Side-chain replacements in a minibinder against an ArsR family regulator

A helical tryptophan, with histidines nearby, was the most distinctive residue of the site on the target, an ArsR family transcriptional regulator from Actinomycetes. All structures and outcomes came from comparing computed models, and none was measured.

The target sequence was: MNTEERSKRRLDARALRGLAHPLRVRILEELAAGPATSARLAERLGENTGTVSWHLRHLAEHGFIEEEAGLGTKRERWWRRVRQQEVLATRDFADDPAAKAVADAYLRELMEVQARRVAESLAAEWTGEWLGAGSMSDWGNLRLTAAQLKALHEELTAVVERYQQAAAEPESAARPVFVQIRAMPRAGEQ

The starting 64-residue minibinder was: SFLEEFAKKNNLTLIDAEEMEDSIVAFFTGTVDGDTYLVSIVFLKDEKTGKWYLFEASKPFKLN

In silico complex, binder last:
């Protein structure tokens, strides 16, 4: 059993240039479910294979994906997502309008891809143990200080990390489960 | 430069770019009907002529 910890990567302006394209965000989210070739991704995304191949190489150059070893009995390359937690802190770009615009575009595309994941899960037919297994919770607004919000984020992250470690050797009954956490201050004065 | 001329010809503003040996990933903003959009464009270098050509342009991202 491999117990190596997932690395964390703080996204800087160079990393954002590697991510900030709708097709690259969609490619990464498809690879979250497992390795794929350019041809399979192009088919799933409705895109030209040459275009997808170029974006895959660009993602690899920026360290977001790598070739999957052990699937090379054909001339096709298989790509997989690098195991890492990607952290984007928008305050890092507060004094750089160009980088902030790119970061904002990336975050908007990420939110749209994430919303599509939820919609697909809700529309799918589930049976057995998976019927009703997906859950969304909304606690409304909490009145927190910035320090309390930071602590909340750290606690939620720690819980998810424990399950990621436990899932390093998935059981045969396991399925891909996406986990999305949003805890943000409301804009405007209260 | 090539990117600045491209931006001017297409009524875009260049805001960032990463230039590599045979490719450029460039970011531009543009305005349509009062809304500002960001686009990412990939240019590749033609190996025979050495000239940059547009390989792919992203869908526009609306900025707030």

The binder laid its strands across the target's helices, with its Ser23, Val25, Val42, Leu44 and Phe55 gathered around that tryptophan, Trp54. Each step modified the running best, initially this starting design.

1. Binder valine 25 was changed to leucine, serine 40 to alanine and asparagine 64 to threonine. Val25 had rested on target Trp54 and His58, while Ser40 had grazed target Ala20 and His21, and Asn64 target Arg108. The predicted binding outcome, relative to the running best, was a loss. No reliable pose emerged to explain it.

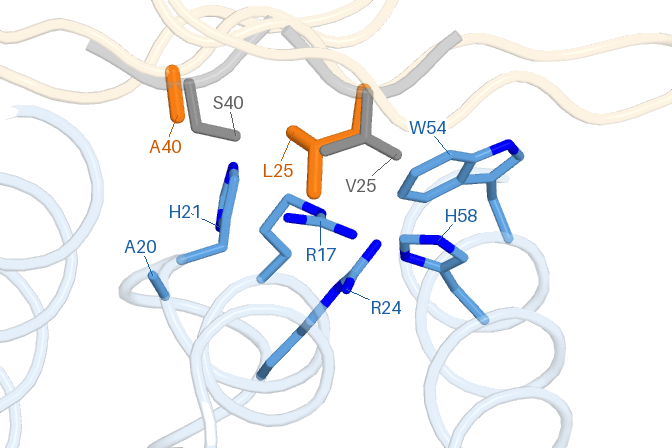
Valine 25 to leucine and serine 40 to alanine are shown near target Ala20, His21, Trp54 and His58, with old side chains gray, new ones orange and target residues blue. In every panel, a dashed line is a polar contact in that particular model; the text goes by what most predictions agree on, which may be fewer bonds.

2. The binder replacements were aspartate 16 to leucine, phenylalanine 27 to isoleucine and valine 42 to isoleucine. Asp16 had formed a salt bridge with target Arg17, Phe27 had touched target Arg17, Ala20 and Val102, and Val42 target Trp54. This variant behaved in the model as a compromised binder. Its placement was uncertain, although removing the charge or the aromatic ring beside Arg17 may have contributed.

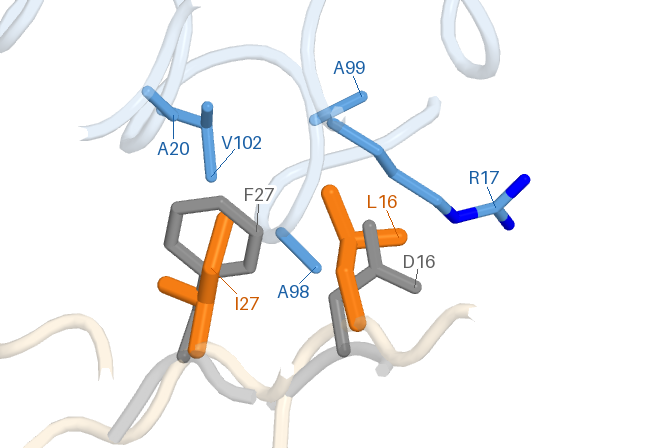
Phenylalanine 27 to isoleucine and aspartate 16 to leucine are shown near target Arg17, Ala20 and Val102.

3. Binder serine 58, in a loop against target His21 and Pro22, was changed to tyrosine. On evaluation, this design was predicted to bind more weakly than the running best. It could not be positioned with confidence, possibly because the ring needed more room than the serine had occupied.

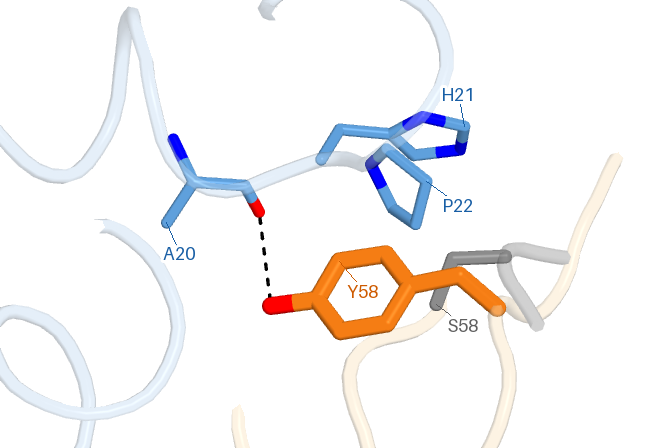
Serine 58 to tyrosine is shown near target Ala20, His21 and Pro22.

4. Binder aspartate 16, glutamate 18 and serine 58 were each changed to tyrosine. Asp16 had paired with target Arg17, Glu18 had paired with target Arg14 and hydrogen-bonded to His62, and Ser58 had touched target His21 and Pro22. Against the running best, the computed outcome was a large loss. No dependable pose resulted, but removing the acids facing the arginines plausibly compounded the cost of Tyr58.

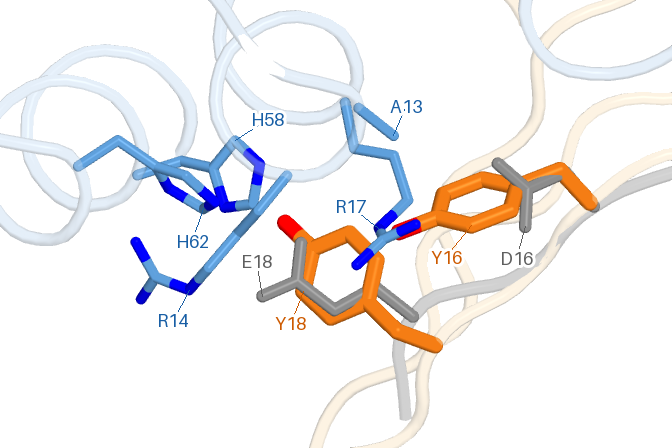
Glutamate 18 to tyrosine and aspartate 16 to tyrosine are laid onto the earlier design's pose, near target Arg14, Arg17 and His62.

5. Binder leucine 38 was changed to phenylalanine and leucine 63 to isoleucine. Leu38, on the third strand, had contacted target Ala101 and Val102, whereas the loop residue Leu63 had only brushed Ala101. The variant was modelled as an improved binder and became the running best. Phe38 lay against target Val102 and Ala105, and Ile63 reached target Arg108. Binder Ser40 also met target His21, and binder Phe61 exchanged target Ala105 for Glu109. A broader ring may have covered the helix's small nonpolar residues better, although neither replacement was tested alone.

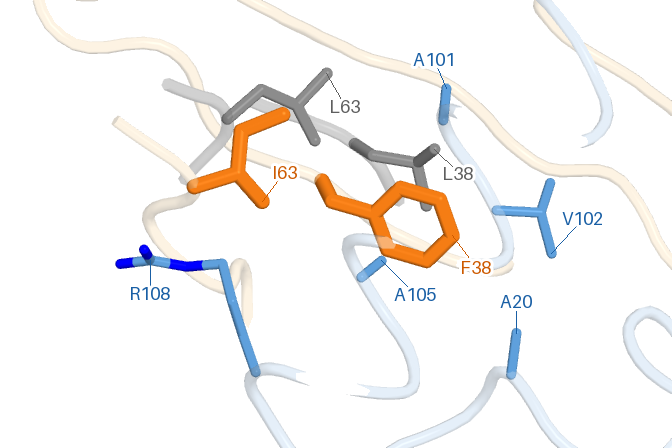
Leucine 38 to phenylalanine and leucine 63 to isoleucine are shown near target Ala101, Val102, Ala105 and Arg108.

6. Binder valine 42, which lay against target Trp54, was changed to glutamate, and isoleucine 63, against target Arg108, to tyrosine. This design was expected to bind far more weakly than the running best. The model gave no trustworthy arrangement. Burying a carboxylate beside the indole could have been costly, but the tyrosine might also have been responsible.

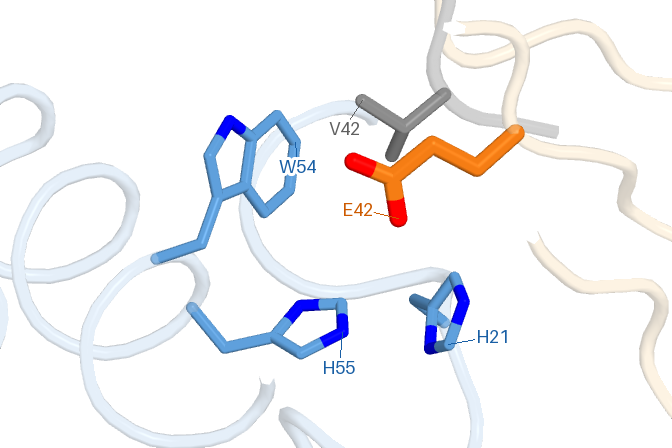
Valine 42 to glutamate is shown near target His21, Trp54 and His55.

7. This step changed binder serine 40 to glutamate, glutamate 56 to tryptophan and isoleucine 63 to leucine. Ser40 had touched target His21, Glu56 had hydrogen-bonded to target His21 and His55 while resting on Thr51, and Ile63 had met target Arg108. The predicted result was a large loss against the running best. The pose was unresolved, though bulkier side chains may have disrupted the polar contacts around the histidines.

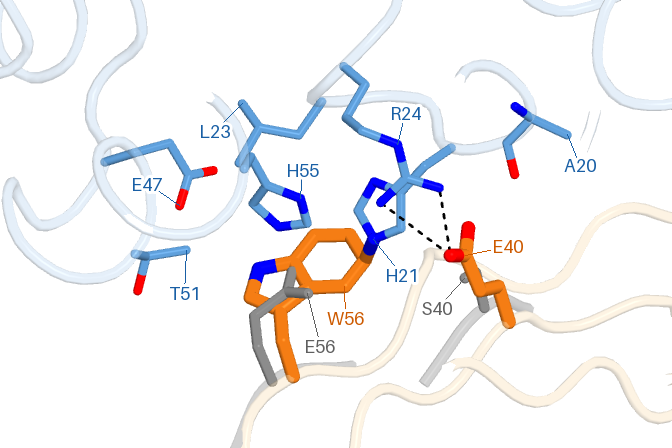
Glutamate 56 to tryptophan and serine 40 to glutamate are shown near target His21, Thr51 and His55.

8. Binder phenylalanine 61, a loop residue lying on target Arg108, Glu109 and Glu112, was changed to isoleucine. The variant behaved computationally as an improved binder and was carried forward. Ile61 settled among target Pro22, Ala105 and Arg108. Binder Phe38 gained target Ala20 and binder Ile63 gained target Ala101 and Asp104, while binder Phe27 left target Ala20 and Val102. The compact, branched side chain probably suited this less polar position better than the ring had suited its charged neighbours.

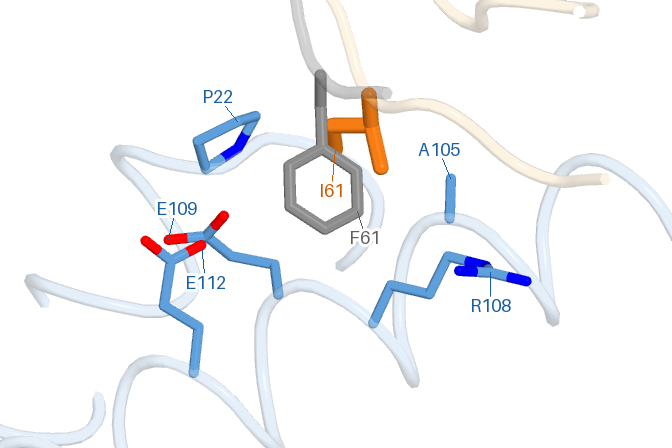
Phenylalanine 61 to isoleucine is shown near target Pro22, Ala105, Arg108 and Glu109.

9. Binder phenylalanine 27, then touching target Arg17, was changed to glutamine, and isoleucine 61, among target Pro22, Ala105 and Arg108, to tyrosine. Evaluation predicted weaker binding than for the running best. Gln27 only skimmed target Ala20 and Val102. Tyr61 kept Pro22 and Ala105 but traded Arg108 for packing and a hydrogen bond with target Glu109, and binder Ile63 lost target Asp104 and Ala105. The new bond apparently did not repay the lost packing.

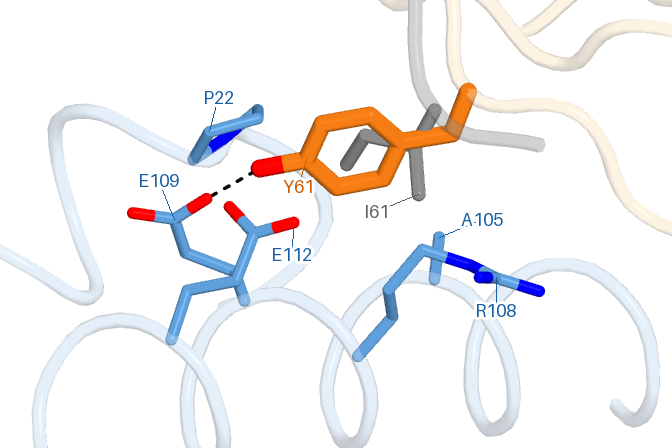
Isoleucine 61 to tyrosine is shown near target Pro22, Ala105, Arg108 and Glu109.

10. Binder methionine 20, in a loop against target His58, was changed to tyrosine. The computed binding outcome was a wash, and the running best stood. Tyr20 made only glancing contact with target His58, Glu61 and His62, suggesting that the methionine's packing had contributed little here.

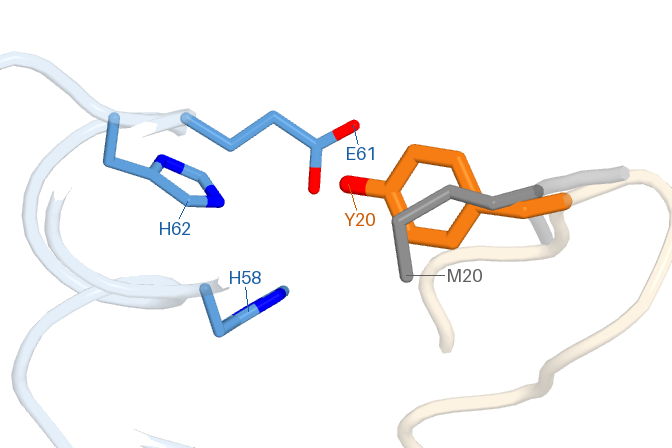
Methionine 20 to tyrosine is shown near target His58, Glu61 and His62.

11. Binder serine 40 was changed to threonine and glutamate 56 to methionine. Ser40 had lightly touched target Ala20, His21 and Arg24, and Glu56 had bridged target His21 and His55 beside Thr51. The variant was modelled as a severely compromised binder. No credible pose was found. Methionine could not reproduce the carboxylate's hydrogen bonding, a likely cause, though the threonine's effect was not separated.

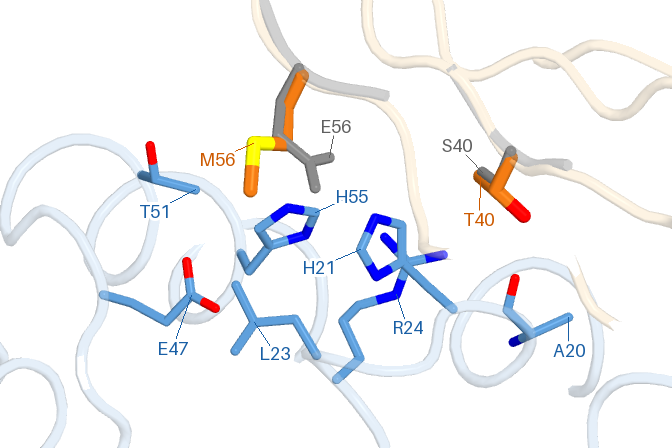
Glutamate 56 to methionine and serine 40 to threonine are laid onto the earlier design's pose, near target His21, Arg24 and His55.

12. Binder aspartate 16, the partner of target Arg17, was changed to leucine, and isoleucine 63, on target Ala101, Asp104 and Ala105, also to leucine. This design was predicted to bind more weakly than the running best. Leu16 touched target Ala98 instead, and binder Phe27 regained target Ala20. Leu63 kept Asp104 and Ala105 and formed a backbone hydrogen bond with target Arg108. The missing salt bridge seemed the likeliest cost.

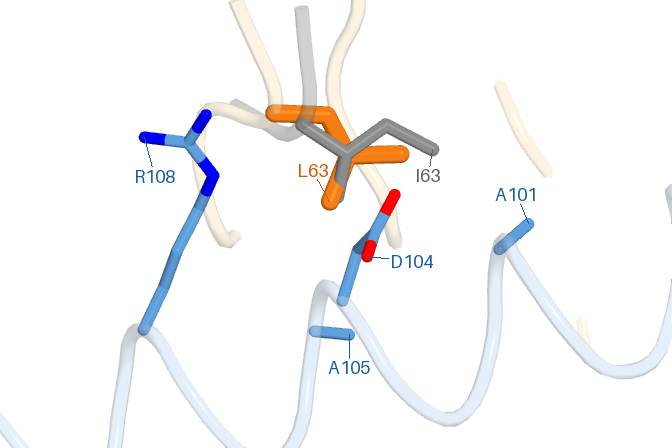
Isoleucine 63 to leucine is shown near target Ala101, Asp104, Ala105 and Arg108.

13. Binder aspartate 16 was changed to tryptophan and glutamate 56 to histidine. The former had paired with target Arg17, and the latter had engaged target His21, His55 and Thr51. Compared with the running best, the modelled outcome was a large loss. Trp16 lay on Arg17 without a salt bridge, His56 retained the histidine hydrogen bonds and touched target Leu23 and Thr51, and binder Phe27 regained target Val102. With so much contact preserved, the negative charge at one or both positions probably mattered.

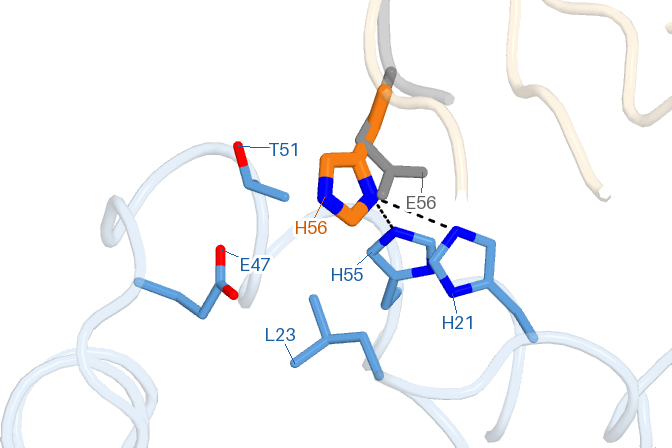
Glutamate 56 to histidine is shown near target His21, Leu23, Thr51 and His55.

14. Binder valine 25, on the second strand against target Trp54, was changed to isoleucine, and asparagine 64, which grazed target Arg108, to tyrosine. The variant behaved in the prediction as a greatly compromised binder. Ile25 left Trp54 and scarcely reached target Arg24. Tyr64 rested on Arg108 and made a backbone hydrogen bond with target Asp104, while binder Phe27 touched target Ala20 and binder Ser40 bonded to its backbone. Lost packing on the tryptophan may have outweighed these additions, although the replacements were not separated.

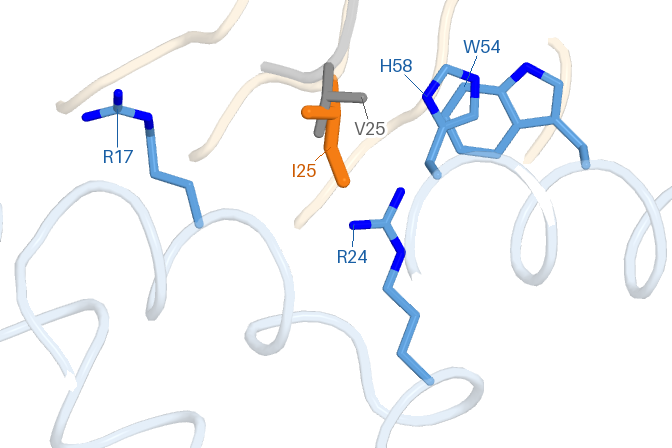
Valine 25 to isoleucine is shown near target Arg24, Trp54 and His58.

15. Binder alanine 17, which had no consistent target contact, was changed to lysine, and isoleucine 63, on target Ala101, Asp104 and Ala105, to leucine. The design was predicted to bind more strongly than the running best, and both replacements were kept. Lys17 only brushed target Arg17, while Leu63 again held Asp104 and Ala105 and made the backbone hydrogen bond with target Arg108. That bond may have helped now that binder Asp16 was intact, unlike in step 12, but a contribution from the lysine could not be excluded.

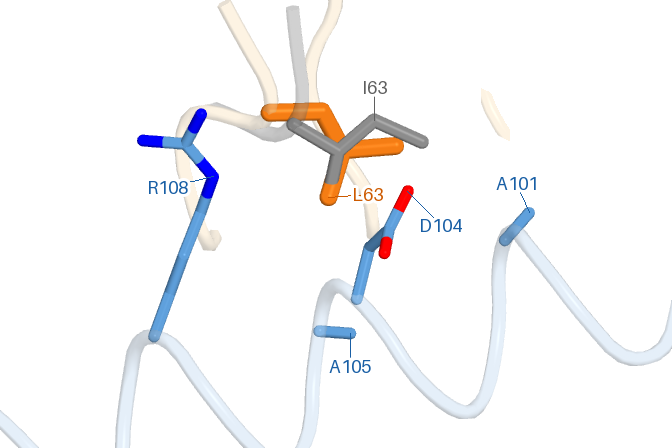
Isoleucine 63 to leucine is shown beside target Ala101, Asp104, Ala105 and Arg108.

16. The binder replacements were glutamate 18 to aspartate, methionine 20 to tyrosine and leucine 63 to methionine. Glu18 by then touched target Arg17 and hydrogen-bonded to His58 and His62, Met20 lay on His58, and Leu63 engaged target Asp104, Ala105 and Arg108. The predicted outcome was a gain over the running best, and all three were adopted. Asp18 formed a salt bridge with Arg17, and Tyr20 lay on His58 and hydrogen-bonded to His62. Met63 kept the leucine's contacts and added packing on Arg108. Binder Asp16 gained target Ala98, while binder Lys62 lost its backbone bond to Arg108. Since Tyr20 alone had been neutral, the shorter acid may have freed His62 for it, though no replacement could be credited individually.

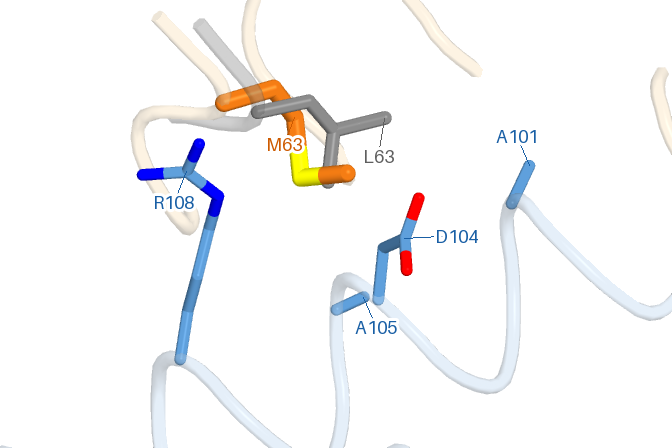
Leucine 63 to methionine is shown near target Asp104, Ala105 and Arg108.

17. Binder isoleucine 61, among target Pro22, Ala105 and Arg108, was changed to phenylalanine. The variant was modelled as a severely compromised binder. The ring lay on target Arg108 and Glu112, away from Pro22 and Ala105. Binder Met63 lost target Asp104 and Ala105, and target Ala20 passed from binder Phe38 to Phe27. As in step 8, the shape of residue 61 appeared to govern how its neighbours sat.

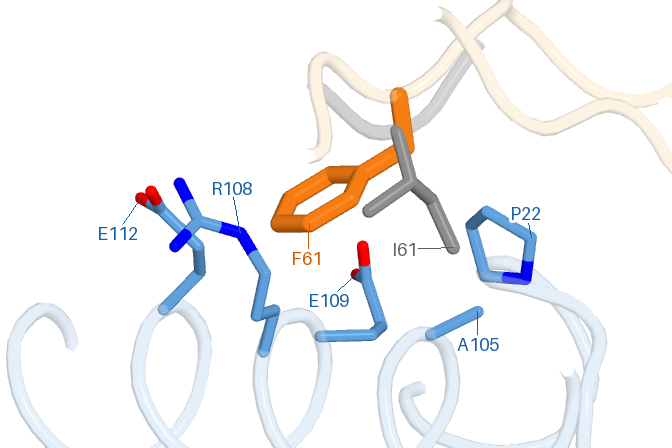
Isoleucine 61 to phenylalanine is shown near target Pro22, Ala105, Arg108 and Glu112.

The best design overall came from step 16 and was predicted to bind far better than the starting design, through a confidently modelled interface. Its sequence was: SFLEEFAKKNNLTLIDKDEYEDSIVAFFTGTVDGDTYFVSIVFLKDEKTGKWYLFEASKPIKMN

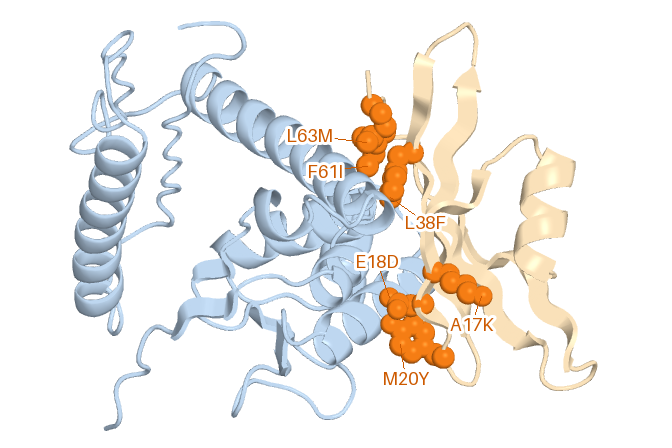
The whole final complex is shown with the target pale blue, the binder pale orange and side chains that differ from the start as orange spheres.

The predictions favored a binder with a nonpolar patch, made of Val25, Val42, Leu44 and Phe55, around target Trp54. They also favored acids opposite the target's basic and histidine side chains: binder Asp16 and Asp18 at target Arg17, and binder Glu56 between target His21 and His55. Binder Tyr20 served target His58 and His62 in the company of Asp18. Along the target helix from Ala101 to Arg108, the preferred binder residues were hydrophobic, with an aromatic Phe38, a flexible Met63 and, most clearly, a compact Ile61 that reached target Pro22, Ala105 and Arg108 together.

The predictions disfavored aromatic rings at binder position 61 and tyrosine in place of the small Ser58. Every variant that removed binder Asp16 or Glu56, enlarged Val25, or replaced Phe27, Ser40 or Val42 also fared worse, although these warnings rested on combined replacements. Added contacts were no assurance of a predicted gain when they came at the expense of a salt bridge or of packing on the target's tryptophan.